# Fitting a nanobody to a lysine-rich site on a DUF302 protein

Lysine poses two chemical problems at once: its tip is charged and favors water or an acid, while its stem is a stretch of hydrocarbon. The site considered here, on a DUF302 domain-containing protein from Gammaproteobacteria, mixed several lysines with nonpolar side chains on a mostly helical surface. A nanobody had to accommodate both kinds of chemistry. Everything said here about structure and binding came from computed predictions, and nothing was measured.

The target sequence: MKRTKVNLSVTDSAESLTKSLQEKGFKLFCDIDHQANANGVDLEMPASRVLIFGNPVAGTKLMQVDIAMSLDLPLRIAIVDIDGETLIIHQTSEDYCRNYQVEHHPVLKKVEELFATLVSEI

The starting nanobody: QWQLVESGGGLVQAGGSLRLSCTASGFTVSDVHMGWYRQTAGNEREWVAFIFTDGDTTYADSVKGRFTISRDNAKNTVYLQMNSLKPEDTAVYYCAAEDPKIPFYEHWGQGTPVTVSS

The two are predicted to dock like this:
Amino acid sequence: MKRTKVNLSVTDSAESLTKSLQEKGFKLFCDIDHQANANGVDLEMPASRVLIFGNPVAGTKLMQVDIAMSLDLPLRIAIVDIDGETLIIHQTSEDYCRNYQVEHHPVLKKVEELFATLVSEI
Amino acid sequence: QWQLVESGGGLVQAGGSLRLSCTASGFTVSDVHMGWYRQTAGNEREWVAFIFTDGDTTYADSVKGRFTISRDNAKNTVYLQMNSLKPEDTAVYYCAAEDPKIPFYEHWGQGTPVTVSS
């Protein structure tokens, strides 16, 4: 997986990513706030959010290569605080090739480019 | 208005060669990811070859070593050179261009039929 440091807080980074995803025609299925969930049961943890997003075209193209990719779809991006720094975390083509029979399908490079673009726009 | 026009298809004997062309209008071919797909009757379109904006190329295993994708920016055209053709390469070949604003959405040409006789 790839980790990238960004200069916004976890909250501001998640809001920026949500806007960028919507502008690119993605549906945001879930925004999971792990810290809020932990606070709801009186536990402490650093800020951690997971955005789950997709569109039917990307998901279908990946599942047509290997239907088992349904386990890792829709796509996910995590925004976490590590030692006061905000990191963006996502899977890479290498991660997908390790678990699935995707055979250098061009959609994987497109997914990597999407993540690079999303991170660059924060 | 984006348009993609394929040409160069036809009938060829096994072992022969064809060069398909995809001429674009309304956009510059080097600014978007471009690809060739093919479709046989009763089946879904399958990717054949792809060229990315950075010039990287990738090929389906069934055509690797026999087909070459390239582009000519001066002619705003993408090519598929198909060598050592086999009867199983018989299909309608489609050119596609990725939408620059909506990831994974593609614009398609009308297709050009290729028949490889045994």
């Amino acid at each position: 997986m790839k980790r990238t440091k960004v200069n916004l807080s976890v909250t501001d980074s998640a809001e920026s990513l949500t806007k960028s995803l919507q502008e690119k025609g993605f549906k945001l299925f879930c925004d999971i706030d792990h810290q809020a969930n932990a606070n709801g049961v009186d536990l402490e943890m650093p800020a951690s959010r997971v955005l789950i997003f997709g569109n039917p075209v990307a998901g279908t193209k990946l599942m047509q290569v290997d239907i088992a990719m349904s386990l890792d779809l829709p796509l996910r991006i995590a925004i976490v605080d590590i030692d006061g720094e905000t990191l963006i975390i996502h899977q890479t083509s290498e991660d997908y090739c390790r678990n699935y029979q995707v055979e250098h399908h061009p959609v994987l490079k497109k997914v990597e480019e999407l993540f690079a673009t999303l991170v660059s726009e924060i | 208005q984006w348009q993609l026009v394929e040409s160069g298809g036809g009938l060829v004997q096994a072992g022969g060669s064809l060069r398909l062309s995809c001429t674009a209008s309304g956009f510059t071919v080097s600014d978007v990811h471009m690809g060739w797909y093919r479709q046989t009757a009763g089946n879904e379109r399958e990717w054949v070859a792809f060229i990315f904006t950075d010039g990287d190329t990738t090929y389906a295993d069934s055509v690797k070593g026999r087909f070459t994708i390239s582009r000519d920016n001066a002619k705003n055209t993408v090519y598929l050179q198909m060598n050592s053709l086999k009867p199983e390469d018989t299909a309608v070949y489609y050119c596609a261009a990725e939408d620059p604003k909506i990831p994974f959405y593609e614009h398609w040409g009308q297709g050009t039929p290729v028949t490889v006789s045994s």

Residues were numbered sequentially along each chain, without an antibody numbering scheme. In the starting model, the nanobody's CDR2 lay against target P106 and K109, while its CDR3 reached target F26, V57, K61, K110 and their neighbors. A script chose the mutations, and each candidate was compared with its parent sequence, the best design up to that point.

## F52Y and Y105F

The first candidate combined F52Y in CDR2 with Y105F in CDR3, and it was predicted to bind far more weakly. Nanobody F52 had rested against target P106 and K109, and nanobody Y105 against target V57. The mutant could not be placed reliably, so the effects of adding one hydroxyl and removing another could not be separated. Neither mutation was kept.

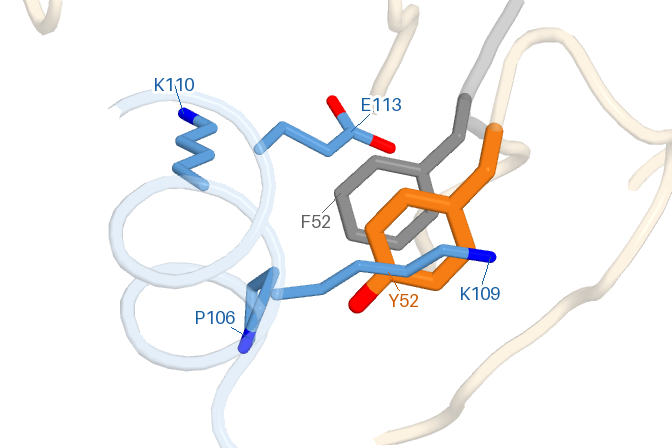
F52Y is shown near target P106, K109, K110 and E113, with the old side chain in gray, the new one in orange and target residues in blue. Dashes in these pictures mark polar contacts in a single prediction; the text follows the consensus of the predictions, so the two can differ.

## F52Y and D54N

Pairing F52Y with D54N, both in CDR2, was predicted to be harmful. Nanobody D54 had formed a salt bridge with target K109, which a neutral asparagine cannot do. That loss may have mattered, but no dependable structure emerged to divide the blame, and the parent sequence stayed.

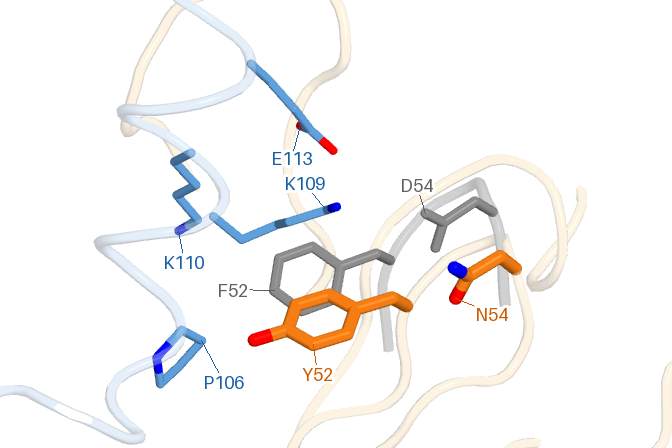
F52Y and D54N appear with target P106, K109, K110 and E113.

## K101D

The charge reversal K101D in CDR3 was predicted to be harmless, with binding about unchanged. Both the lysine and the aspartate only grazed target K24, so the position was probably too peripheral for its charge to count. With no clear gain, the mutation was left behind.

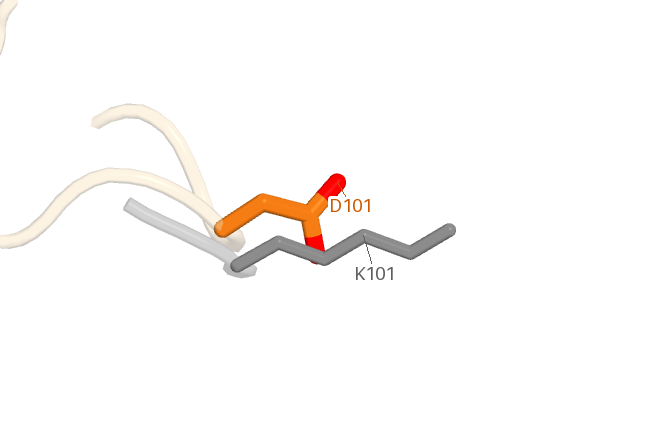
K101D is shown with no target residue close enough to be drawn.

## P103E and E106W

With P103E and E106W in CDR3, the nanobody was predicted to bind much more weakly. Its P103 had leaned on target K24 and F26, and its E106 had made salt bridges with target K61 and K110. Tryptophan would give up those bridges and add bulk, although the new arrangement was too uncertain to inspect. Both mutations were dropped.

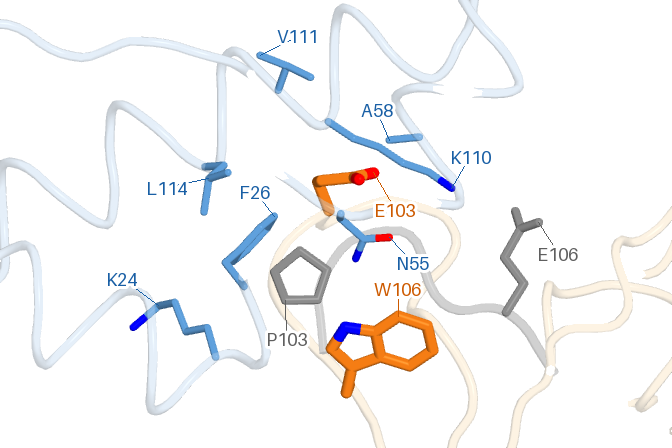
P103E and E106W are drawn among target residues including K24, F26, N55 and K110.

## F104Y

F104Y added a single hydroxyl to CDR3 and was predicted to be harmful. Nanobody F104 had nestled among target F26, V57, A58, V107, K110, V111 and L114. The tyrosine still met target F26, A58 and K110 and picked up N55, but it lost the valines and the leucine. A hydroxyl is costly to bury among hydrocarbons, which may have shifted the ring. The phenylalanine stayed.

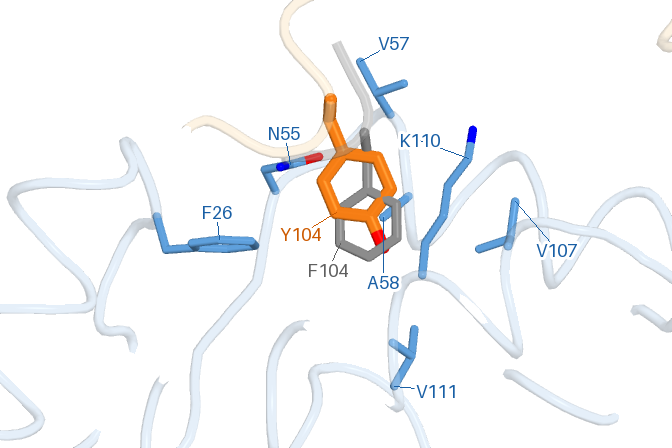
F104Y is shown with target F26, N55, V57, A58, V107, K110 and V111.

## F52E

Far weaker binding was predicted for F52E, which was discarded. The nanobody's ring had covered target P106 and K109, and the glutamate version found no trustworthy placement. An acid might seem a natural partner for lysine, but the result suggested that this position depended on nonpolar contact.

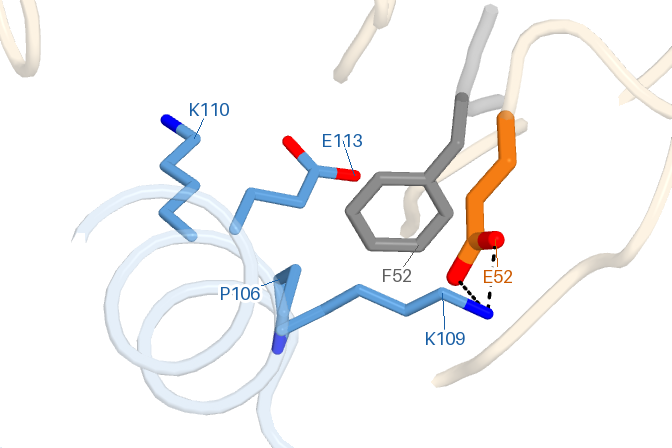
F52E appears beside target P106, K109, K110 and E113.

## D54Q and F104L

The candidate carrying D54Q and F104L was predicted to bind more weakly. Glutamine removed the charge that had paired with target K109, and leucine offered less surface than phenylalanine to the nonpolar patch around target V107 and V111. Either could have been responsible, since the modelled complex was unreliable. The parent sequence was retained.

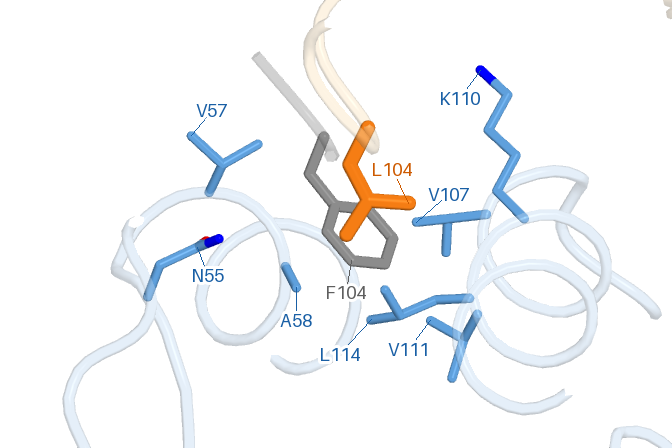
F104L is shown among target residues including V57, A58, V107, V111 and L114.

## F52S

On its own, F52S was predicted to be very harmful and was not kept. No convincing binding geometry was found, but serine is too small to span target P106 and K109 as the ring had. Because serine is uncharged, the result hinted that losing the ring was damaging even without an added charge.

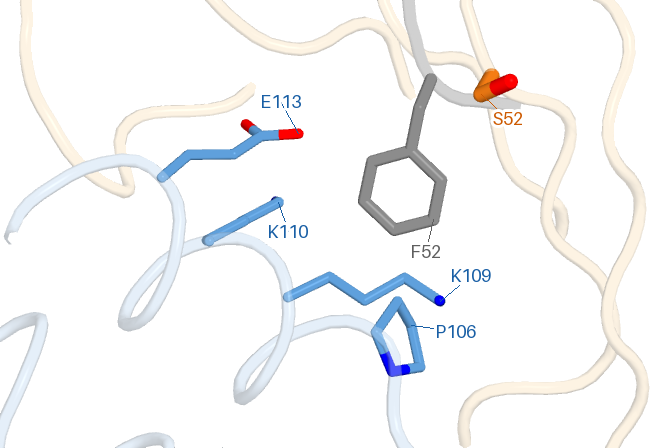
F52S is drawn with target P106, K109, K110 and E113.

## F104D

After the F104D mutation, the nanobody was predicted to bind far more weakly, and the candidate was set aside. A short, charged side chain replaced the ring that had sat among target F26, V107, V111 and L114. Its contacts could not be established, but stripping water from a carboxylate in such oily surroundings would likely be expensive.

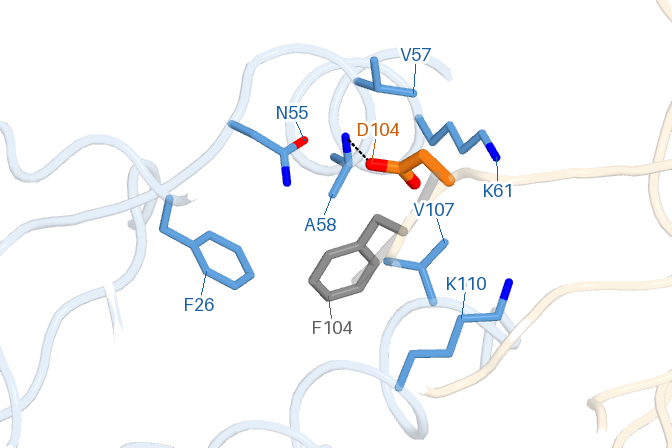
F104D appears with target residues including F26, V57, K61, V107 and K110.

## F52Y and F104L

Together, F52Y and F104L were predicted to be strongly harmful. They altered both the CDR2 ring on target P106 and K109 and the CDR3 ring in the nonpolar patch, leaving no credible model of the complex. Neither mutation was tested alone, so their separate costs remained unknown. The parent sequence stood.

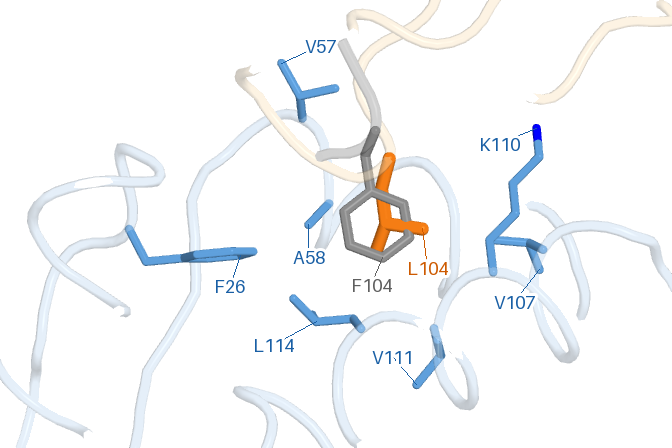
F104L is drawn with target F26, V57, A58, V107, K110, V111 and L114.

## F52D and Y105L

A candidate with F52D and Y105L was predicted to bind much more weakly and went no further. It gave up the aromatic side chain facing target P106 and K109 along with the one facing target V57. Lost packing was a plausible cause, though the nanobody's position was too doubtful to confirm it.

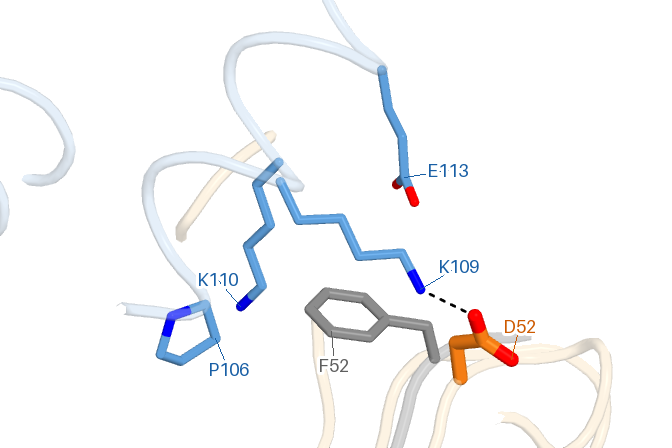
F52D is shown near target P106, K109, K110 and E113.

## F52W

Enlarging the ring through F52W was predicted to be harmful. Tryptophan kept the contacts with target P106 and K109 and extended to K110 and E113, while the backbone of nanobody F104 gained a hydrogen bond to target K61. However, nanobody D54 lost its salt bridge to target K109, and nanobody T58 lost its hold on target H104 and P106. The larger ring apparently made room at its neighbors' expense, and it was not adopted.

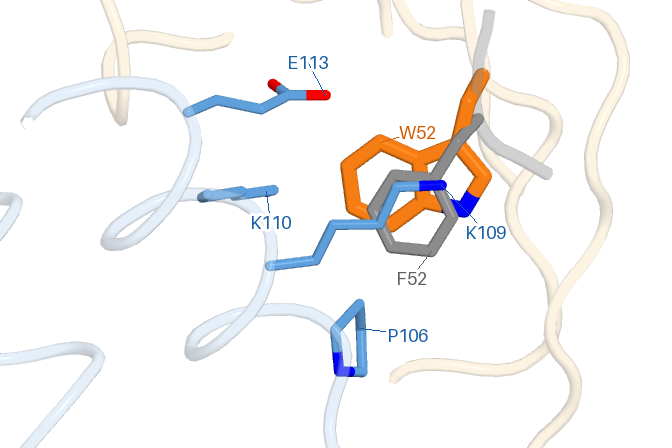
F52W appears with target P106, K109, K110 and E113.

## P103E

By itself, P103E was predicted to weaken binding. Like the proline, the glutamate lay against target K24 and F26, and it added a backbone hydrogen bond to target N55. The contacts therefore did not explain the result. Proline may have helped by stiffening CDR3, and it remained in the parent sequence.

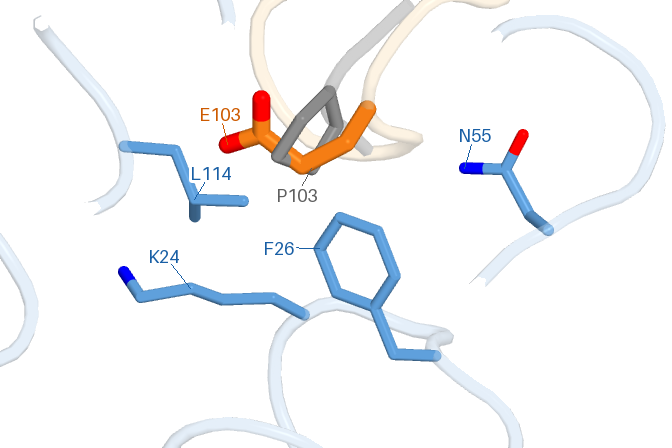
P103E is shown with target K24, F26, N55 and L114.

## E106N

The E106N candidate was predicted to bind more weakly and was rejected. Salt bridges to target K61 and K110 gave way to glancing contacts, and nanobody framework residue W47 lost its hydrogen bond to target H105. The shorter, neutral asparagine seemed to lack the reach and charge needed to engage both lysines.

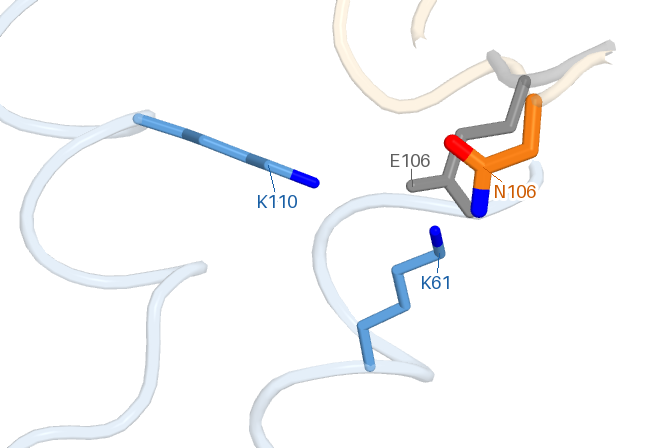
E106N is drawn with target K61 and K110.

## F52D

Tested alone, F52D was predicted to be severely harmful, so the large loss seen earlier did not require Y105L. The aspartate version could not be positioned with any certainty. As with glutamate and serine, the likely cost was the missing ring over target P106 and K109. The parent sequence was unchanged.

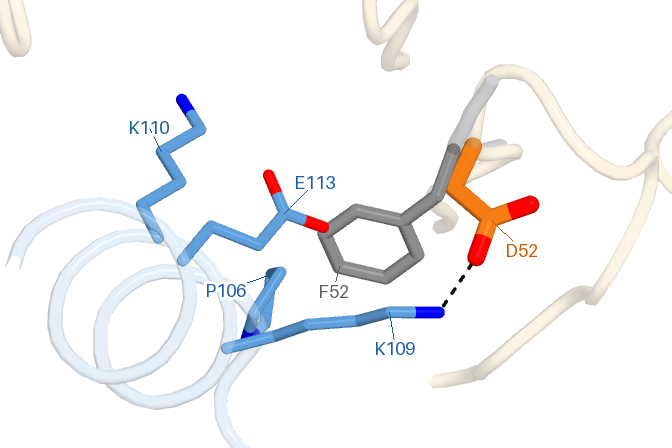
F52D appears beside target P106, K109, K110 and E113.

## T58F

With T58F in CDR2, the nanobody was predicted to bind more tightly. Threonine had touched target P106 and hydrogen-bonded to the backbone of target H104. Phenylalanine gave up that bond but spread across target H104, H105, P106 and K109, while nanobody F52 gained contact with target K110 and E113. The broader packing apparently outweighed the lost hydrogen bond, and this candidate became the parent sequence.

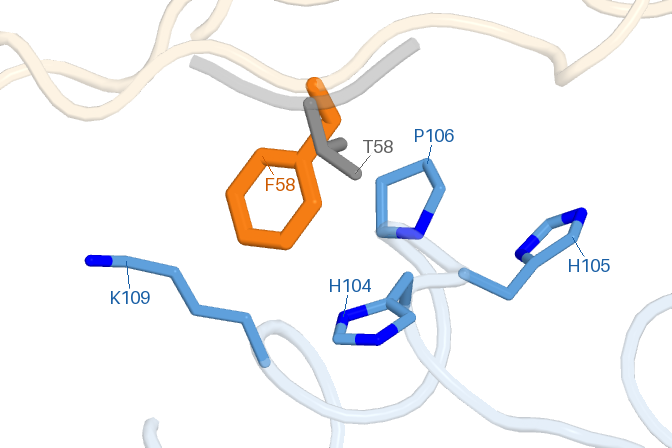
T58F is shown with target H104, H105, P106 and K109.

## H33N and I102Y

Adding H33N in CDR1 and I102Y in CDR3 was predicted to be helpful. Asparagine preserved histidine's hydrogen bond to target E113, though not its packing there. Isoleucine had made no consistent contact, whereas tyrosine settled against target K24 and G25. Nanobody P103 also reached target L114, and nanobody Y105 reached target N55. The wider CDR3 footprint offered a possible explanation, but neither mutation could be credited alone. Both joined T58F in the parent sequence.

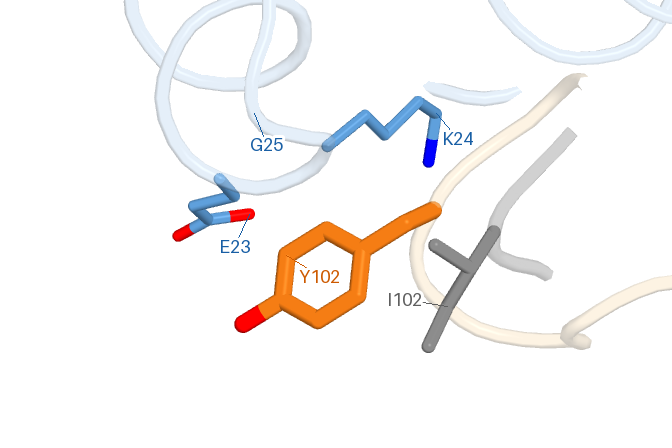
I102Y is drawn with target E23, K24 and G25.

## E98D

Tighter binding was predicted for E98D, which shortened a CDR3 acid by one methylene. In the parent sequence, the glutamate only brushed target K110, while the aspartate lay against that lysine and formed a salt bridge with it. Since the charge was unchanged, the gain probably came from better placement of the carboxylate. The mutation was kept.

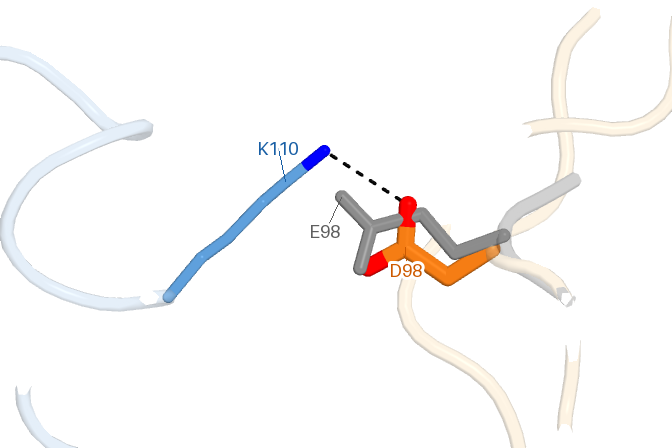
E98D is shown with target K110.

## H33N, T58F, E98D and I102Y together

The best design carried these four mutations. It was predicted to bind far more tightly than the starting nanobody, and its interface was modelled with confidence.

The final sequence: QWQLVESGGGLVQAGGSLRLSCTASGFTVSDVNMGWYRQTAGNEREWVAFIFTDGDTFYADSVKGRFTISRDNAKNTVYLQMNSLKPEDTAVYYCAADDPKYPFYEHWGQGTPVTVSS

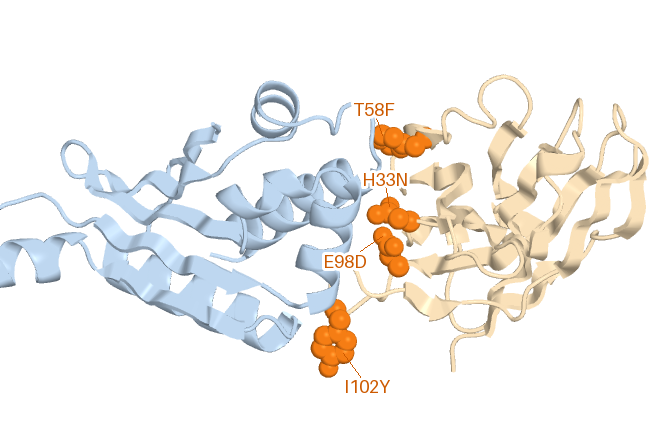
The whole final complex shows the target in pale blue and the nanobody in pale orange, with side chains that differ from the start as orange spheres.

## What the predictions favored at this site

The predictions favored nonpolar rings on two parts of the target. Nanobody F104 filled the patch formed by target F26, A58, V107, V111 and L114. Nanobody W47, F50, F52 and F58 gathered around target P106, although W47 and F50 were never varied. Toward target K24, the models preferred proline to glutamate at nanobody position 103. They also favored tyrosine at 102 together with asparagine at 33, which hydrogen-bonded to target E113.

Around those rings, the favored design met the lysines with well-placed acids: nanobody D54 and D56 with target K109, nanobody D98 with target K110, and nanobody E106 with target K61 and K110. Placement seemed to matter more than net charge, since an acid at nanobody position 101 made little difference.

The changes to avoid, according to the predictions, were small or acidic residues at nanobody position 52, a hydroxyl or an acid at 104, and loss of the acid at 106. Tryptophan at 52 also fell short, as did every combination containing F52Y or F104L. Overall, the models favored keeping both original phenylalanines and adding contact around them without disturbing the salt bridges.